The target is the UPF0102 protein Trad_0029 from Trueperaceae.

Target sequence: MRHWAEEVAKAHLQRLGYRVVAENYRVRGAEIDLIAEAEGVLVIVEVKQRRRDRFGTPAEQLTPQKLRRLQQAALLYLAERYGRDDLPLRFDAVLVSGSRERYRLEHLQRIL

Starting binder sequence: MEEYESDKFKVIREENDDGTITIRVYEKDGDRLRLILRLVQRDGLLYVIFVPAKNPPETLRIAAEALEELQ

Structure prediction before any mutation:
Amino acid sequence: MRHWAEEVAKAHLQRLGYRVVAENYRVRGAEIDLIAEAEGVLVIVEVKQRRRDRFGTPAEQLTPQKLRRLQQAALLYLAERYGRDDLPLRFDAVLVSGSRERYRLEHLQRIL
Amino acid sequence: MEEYESDKFKVIREENDDGTITIRVYEKDGDRLRLILRLVQRDGLLYVIFVPAKNPPETLRIAAEALEELQ
Repeated sequence: MRHWAEEVAKAHLQRLGYRVVAENYRVRGAEIDLIAEAEGVLVIVEVKQRRRDRFGTPAEQLTPQKLRRLQQAALLYLAERYGRDDLPLRFDAVLVSGSRERYRLEHLQRIL
Repeated sequence: MEEYESDKFKVIREENDDGTITIRVYEKDGDRLRLILRLVQRDGLLYVIFVPAKNPPETLRIAAEALEELQ
């Protein structure tokens, strides 16, 4: 049960005015942490939890392989929810470090 | 220009001079190719453009399968 980092990421998106439409969307071979709508764009969000320092933590970087899996999952999400407007897809990352009580958050938009 | 081809699909990825990336996903139908989806990546957004005369949910599922085979 994963949660405080995703909880603070979700709250952050909501504070920006995004409408979160799905959490932990799982489909064979892929997973999307958060999906939100923001003014005509569907935002696919990967939440990354960093231990200590944003700099020098390469294992948590989004690889080309992960980005491809996110794209696949996004298309499957659209297929499941067909009947909505065709929305361009935006891929974001939210990096969270620290603890539930004392965290830092960095929102990277348009990571494609 | 990059191409990927399998028994079921052909995917063509092109990067244009203006930095736009276009991905065309084709489904094989015998010895013919049928374009089922165009993806356009521009300015950090991915646009999903359906082709006429298809079932959009099924087309998206097929395209996702084709893109998975790109690796």

Every structure and binding outcome described here comes from prediction, and none has been measured.

## Design 1: positions 53, 57, 59 and 68

The binder receives four replacements: Ala53 to Gly, Pro57 to Ala, Thr59 to Asn and Glu68 to Ala. Predicted affinity increases greatly, and this design becomes the parent sequence.

Positions 53 and 59 make no steady target contact. In the binder's helix, Ala57 keeps proline's contact with target Ala79 but loses Tyr82, while Ala68 gives up a hydrogen bond to target Gln72. Binder Leu46 newly reaches target Leu112, and binder Leu60 reaches target Leu75. Smaller side chains may let these hydrophobic surfaces settle together, though no single replacement can take the credit.

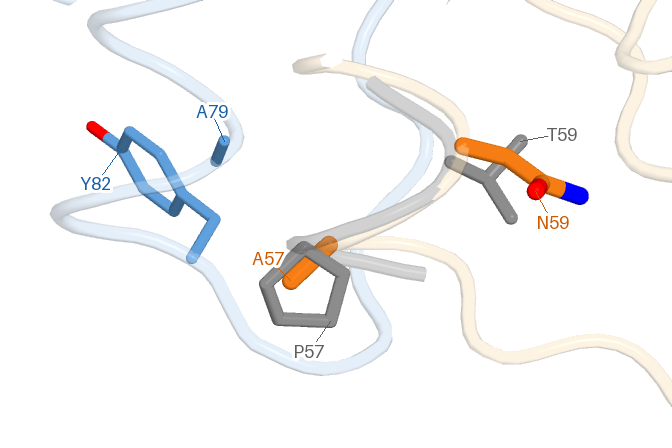
Pro57 to Ala and Thr59 to Asn near target Ala79 and Tyr82, with old side chains gray, new ones orange and target residues blue. Throughout, dashed lines are the polar contacts of just the one model drawn; the text follows the consensus of the predictions, so the two can differ.

## Design 2: positions 45 and 47

Leu45 to Phe and Tyr47 to His alter the binder's edge strand, which pairs with the target's sheet. Predicted affinity decreases.

His47 rests on target Pro88 as tyrosine does, and Phe45 adds target Val41 to leucine's contacts with Arg90 and Arg110. However, binder Asp43 loses its backbone hydrogen bond to target Arg110, and binder Leu46 leaves target Leu112. The larger ring may displace the neighboring loop.

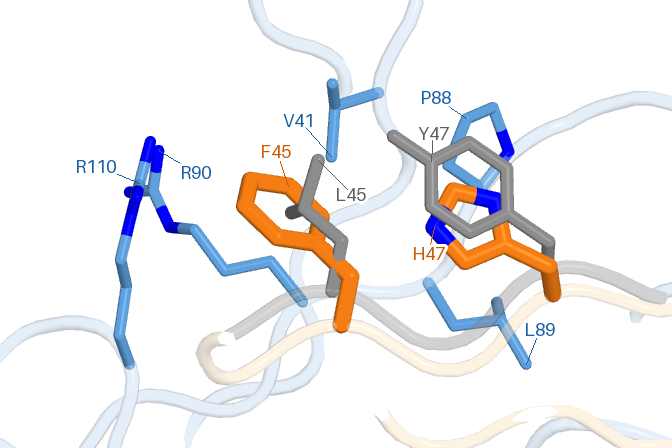
Leu45 to Phe and Tyr47 to His beside target Val41, Pro88, Arg90 and Arg110.

## Design 3: positions 46, 50 and 57

With Leu46 to Phe, Phe50 to Tyr and Ala57 to Val, predicted affinity is essentially unchanged, and the parent sequence stays.

Phe46 preserves the backbone pairing with target Leu89 and the packing against Phe91 and Leu112, but no longer packs against Leu89. Tyr50 gains a hydrogen bond to target Asp86, and both it and Val57 touch target Tyr82. Binder Gln41 loses target Leu112. These gains and losses may cancel.

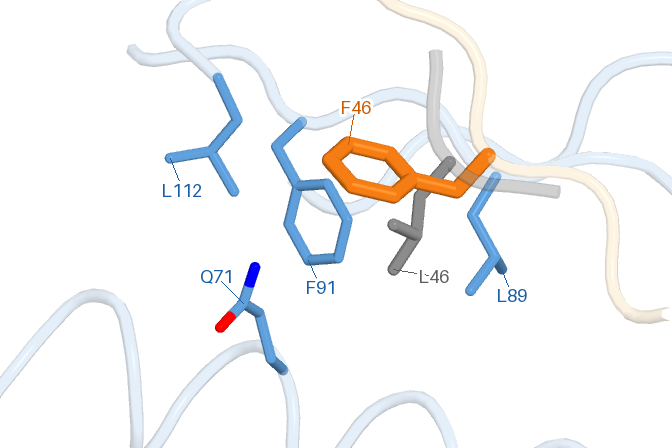
Leu46 to Phe among target Gln71, Leu89, Phe91 and Leu112.

## Design 4: positions 41, 43, 57 and 60

The replacements are Gln41 to Thr, Asp43 to Tyr, Ala57 to Asn and Leu60 to Met. Predicted affinity decreases sharply.

Tyr43 keeps the backbone hydrogen bond to target Arg110, and Met60 keeps leucine's partners on the target helix. The shorter Thr41 misses target Leu112, as does binder Leu46 now. Polar Asn57 only grazes target Ala79, whose methyl group offers no hydrogen bond. Weaker packing at both sites plausibly contributes.

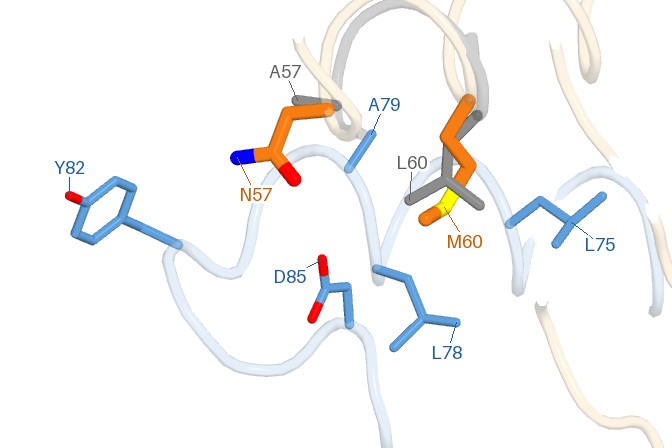
Leu60 to Met and Ala57 to Asn facing target Leu75, Leu78 and Ala79.

## Design 5: positions 46, 60 and 61

Leu46 to Glu, Leu60 to Asn and Arg61 to Gln produce a large decrease in predicted affinity.

No reliable binding arrangement emerges, so only the old contacts offer clues. In the parent sequence, Leu46 lies against target Leu89, Phe91 and Leu112, Leu60 against target Leu75, Leu78 and Ala79, and Arg61 against target Leu76. Burying a carboxylate or amide on such nonpolar surfaces would strip away its water without supplying new partners.

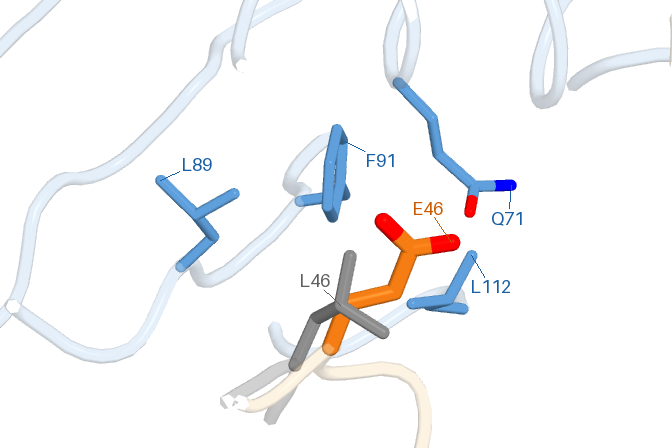
Leu46 to Glu, laid onto the parent sequence's pose, near target Leu89, Phe91 and Leu112.

## Design 6: positions 36, 48 and 54

This design combines Ile36 to Val, Val48 to Ile and Lys54 to Glu. Predicted affinity increases, making it the new parent sequence.

Val48, on the edge strand, only brushes target Leu75 and Leu78, whereas Ile48 packs against Leu75. Isoleucine adds a carbon while keeping the beta branching that suits a strand. Positions 36 and 54 have no steady target contact, so Ile48 is the likeliest contributor, although it is not tested alone.

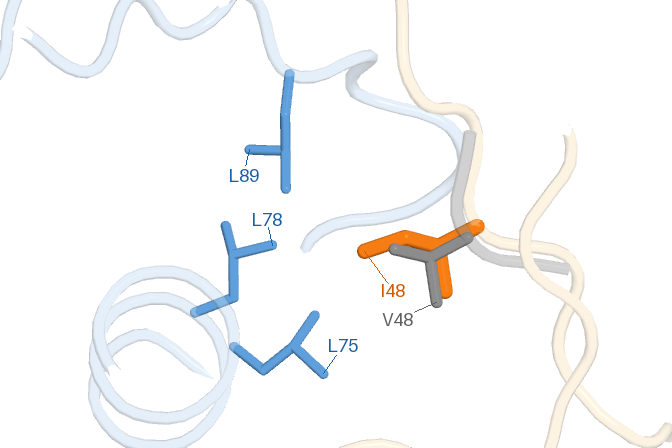
Val48 to Ile beside target Leu75, Leu78 and Leu89.

## Design 7: positions 57, 60, 70 and 71

After Ala57 to Leu, Leu60 to Phe, Leu70 to Gly and Gln71 to Gly, predicted affinity decreases steeply.

Leu57 still touches target Ala79, but Phe60 loses target Leu75, which binder Leu37 and Ala64 now contact. The glycine tail lets go of target Arg68, losing a backbone hydrogen bond. Binder Leu46 also separates from target Phe91 and Leu112, suggesting that extra bulk on the helix or a looser tail shifts the whole fit.

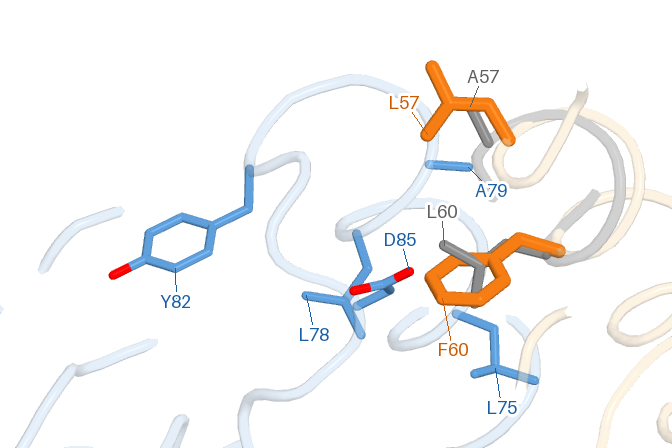
Leu60 to Phe and Ala57 to Leu facing target Leu75, Leu78 and Ala79.

## Design 8: positions 44, 45, 61 and 65

Gly44 to Arg, Leu45 to Ala, Arg61 to Met and Glu65 to Lys together decrease predicted affinity by a wide margin.

Arg44 hydrogen-bonds to the backbone of target Arg110, but binder Asp43 loses its own bond to that residue. Ala45 is too short to reproduce leucine's packing against target Pro88, Arg90 and Arg110. Met61 only skims target Leu76, and position 65 remains out of contact. The new hydrogen bond appears to be poor compensation for the lost packing.

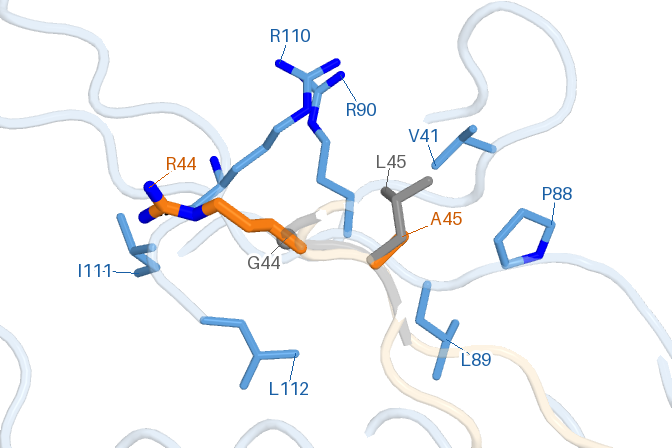
Leu45 to Ala and Gly44 to Arg near target Pro88, Arg90 and Arg110.

## Design 9: positions 48 and 64

Here the replacements are Ile48 to Leu and Ala64 to Asp. Predicted affinity decreases markedly.

The complex cannot be modelled with confidence. In the parent sequence, Ile48 meets target Leu75 and Ala64 meets target Leu76. Aspartate would press a charge against this hydrophobic helix face, a likely penalty, though the altered branching at 48 may also matter.

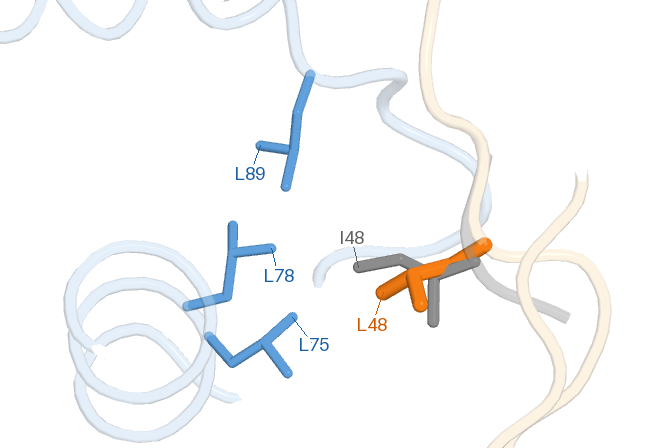
Ile48 to Leu, laid onto the parent sequence's pose, near target Leu75, Leu78 and Leu89.

## Design 10: positions 47, 48 and 71

Tyr47 to Gln, Ile48 to Leu and Gln71 to Pro bring a large decrease in predicted affinity.

Gln47 still meets target Pro88, and Pro71 retains the backbone hydrogen bond to target Arg68. Leu48, however, makes only glancing contact with target Leu75. Along the same strand, binder Leu45 loses target Pro88 and binder Leu46 loses target Phe91. Side-chain shape seems to matter here, since leucine and isoleucine have the same atoms.

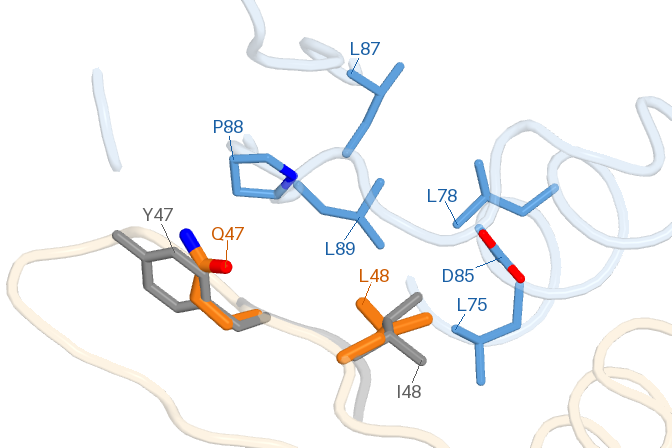
Ile48 to Leu and Tyr47 to Gln beside target Leu75, Leu78, Pro88 and Leu89.

## Design 11: positions 44 and 61

When Gly44 to Tyr is paired with Arg61 to Met, predicted affinity decreases.

Tyr44 lies against target Arg110, but binder Asp43 and Leu45 both lose their hold on it. As in design 8, a side chain at 44 seems to disturb a loop that glycine accommodates. Both designs also carry Met61, which meets target Leu76 less firmly than arginine does, so the effects cannot be separated.

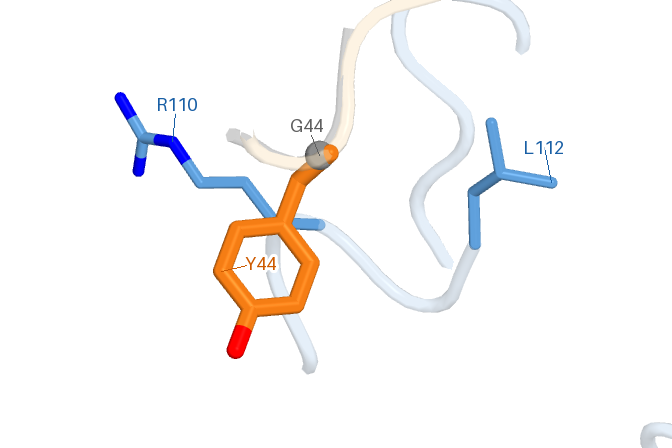
Gly44 to Tyr near target Arg110 and Leu112.

## Design 12: positions 62 and 68

The binder's helix takes Ile62 to Val and Ala68 to Val. Predicted affinity increases, and both replacements enter the parent sequence.

Position 62 stays clear of the target. Val68 extends alanine's contact with target Gln72 to Arg69, probably using the hydrocarbon stems of these polar side chains. Target Arg68 now forms a salt bridge with binder Glu2 and lies against binder Arg13, despite their like charges. These gains apparently outweigh binder Leu46 losing target Leu112 and binder Leu60 losing target Leu75.

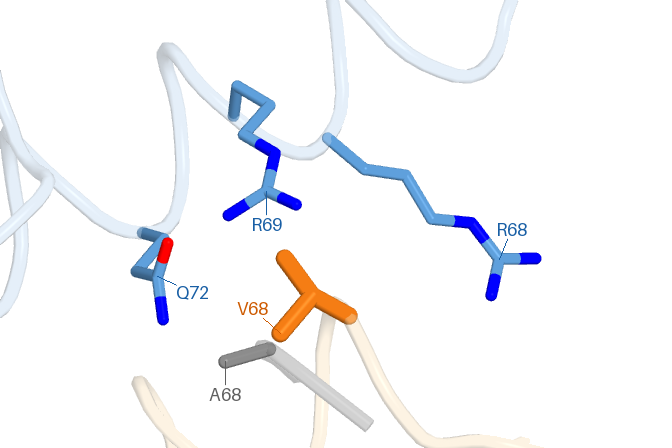
Ala68 to Val beside target Arg68, Arg69 and Gln72.

## Design 13: positions 45, 46, 48 and 57

Leu45 to Tyr, Leu46 to Phe, Ile48 to Phe and Ala57 to Met enlarge four side chains. Predicted affinity decreases greatly.

Tyr45 trades target Pro88 for Val41, Phe46 adds target Leu112, and Phe48 adds target Leu75. Met57 loses target Tyr82, which Ala57 touches in the current parent sequence, and binder Glu2 and Arg13 part from target Arg68. The combined bulk may tilt the binder, so local gains cost contacts elsewhere.

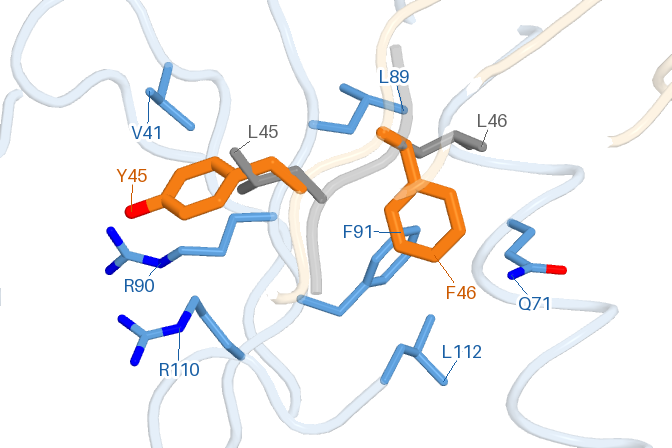
Leu46 to Phe and Leu45 to Tyr near target Val41, Leu89, Phe91 and Leu112.

## Design 14: positions 46, 50, 57 and 68

With Leu46 to Met, Phe50 to Pro, Ala57 to Pro and Val68 to Leu, predicted affinity decreases substantially.

Met46 keeps leucine's contacts and adds target Gln71. Pro50 abandons the ring's packing against target Gly83 and Asp86, Pro57 loses target Tyr82, and Leu68 loses target Arg69. Binder Glu2 and Arg13 also release target Arg68. The middle of the interface holds, so the cost probably arises at its ends.

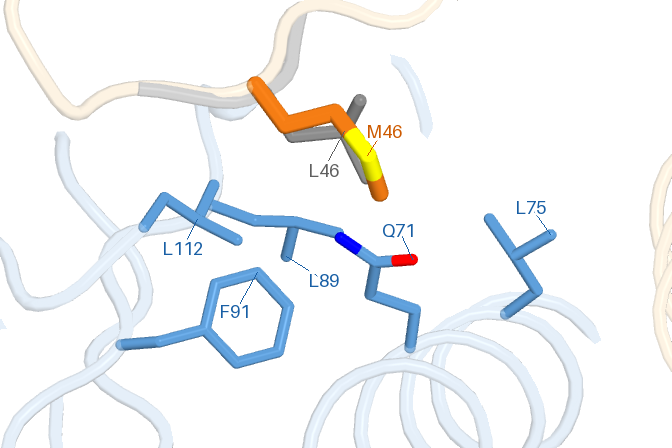
Leu46 to Met among target Gln71, Leu89 and Phe91.

## Design 15: positions 41, 43 and 56

This design carries Gln41 to Asn, Asp43 to Thr and Pro56 to Leu. Predicted affinity decreases sharply.

Asn41 still touches target Leu112, Thr43 keeps the backbone hydrogen bond to target Arg110, and Leu56 meets target Gly83 more closely than proline does. These local contacts do not explain the result. Farther away, target Arg68 loses its salt bridge to binder Glu2 and its hydrogen bond to the backbone of binder Leu67.

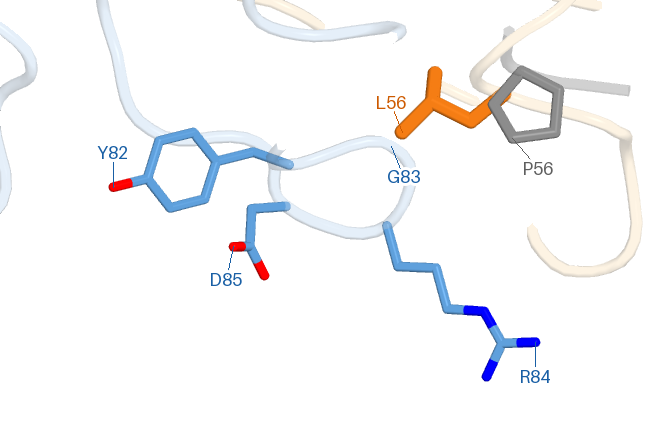
Pro56 to Leu beside target Tyr82 and Gly83.

## Design 16: positions 45, 61 and 65

Leu45 to Glu, Arg61 to Val and Glu65 to His lead to a steep decrease in predicted affinity.

Glu45 forms a salt bridge with target Arg110 and touches Val41, but leaves Pro88. Val61 still meets target Leu76, and position 65 remains marginal. Binder Ile48 loses target Leu89, and the salt bridge from binder Glu2 to target Arg68 breaks. The new ion pair may be worth less than the leucine packing it replaces.

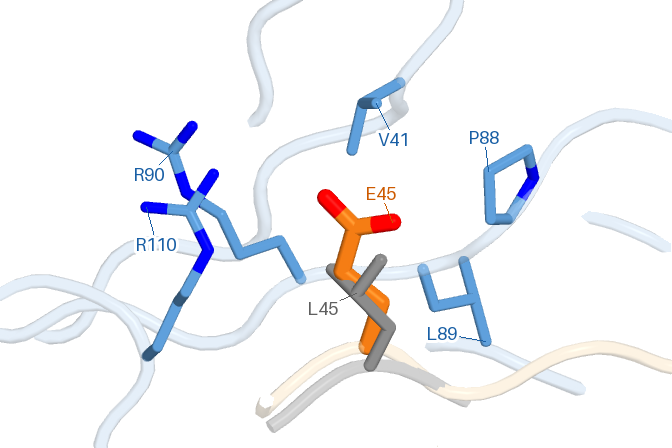
Leu45 to Glu near target Val41, Pro88, Arg90 and Arg110.

## Design 17: positions 2, 39, 64 and 68

The replacements are Glu2 to Ser, Leu39 to Val, Ala64 to Gly and Val68 to Ile. Predicted affinity decreases strongly.

Ile68 keeps valine's contacts, but Ser2 cannot form the salt bridge to target Arg68, and Val39 loses a faint contact with target Leu75. Gly64 gives up alanine's packing against target Gln72, Leu75 and Leu76, along with a backbone hydrogen bond to Gln72. Glycine also tends to destabilize helices, which may add to the cost.

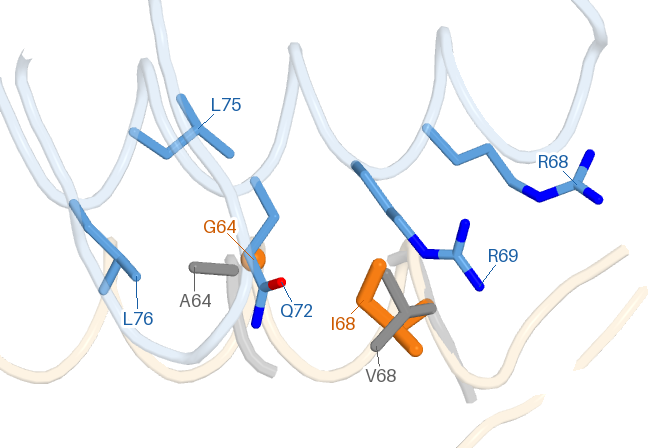
Val68 to Ile and Ala64 to Gly facing target Arg69, Gln72, Leu75 and Leu76.

## What the target favors

Design 12 is the best overall, with a confidently modelled interface and a predicted affinity far above that of the starting binder.

Final binder sequence: MEEYESDKFKVIREENDDGTITIRVYEKDGDRLRLVLRLVQRDGLLYIIFVPGENPAENLRVAAEALVELQ

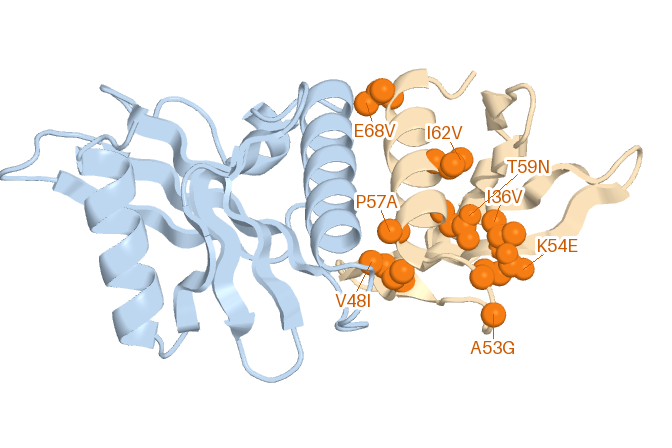
The final complex, with the target pale blue, the binder pale orange and side chains that differ from the start as orange spheres.

Because the replacements come in groups, preferences at single positions remain inferences. The predictions favor a binder strand that pairs its backbone with target Leu89 and presents medium-sized hydrophobic side chains: Leu45 toward target Pro88, Arg90 and Arg110, Leu46 toward target Leu89 and Phe91, and beta-branched Ile48 toward target Leu78 and Leu89. Binder Tyr47 covers target Pro88, an aromatic ring at 50 meets the target loop around Asp86, and Gly44 appears to help the backbone at 43 reach target Arg110.

On the binder's helix, they favor compact nonpolar residues: Ala57 and Leu60 around target Ala79, Ala64 against target Leu75 and Leu76, and Val68 against target Arg69 and Gln72. Binder Arg61 rests on target Leu76, while binder Glu2 pairs with target Arg68 at the rim.

The predictions argue against polar or charged side chains at binder positions 46, 60 and 64, against trimming Leu45 or Ala64, and against large residues at 44 or several bulky replacements at once. A new contact seems to help only when the strand and helix both stay seated.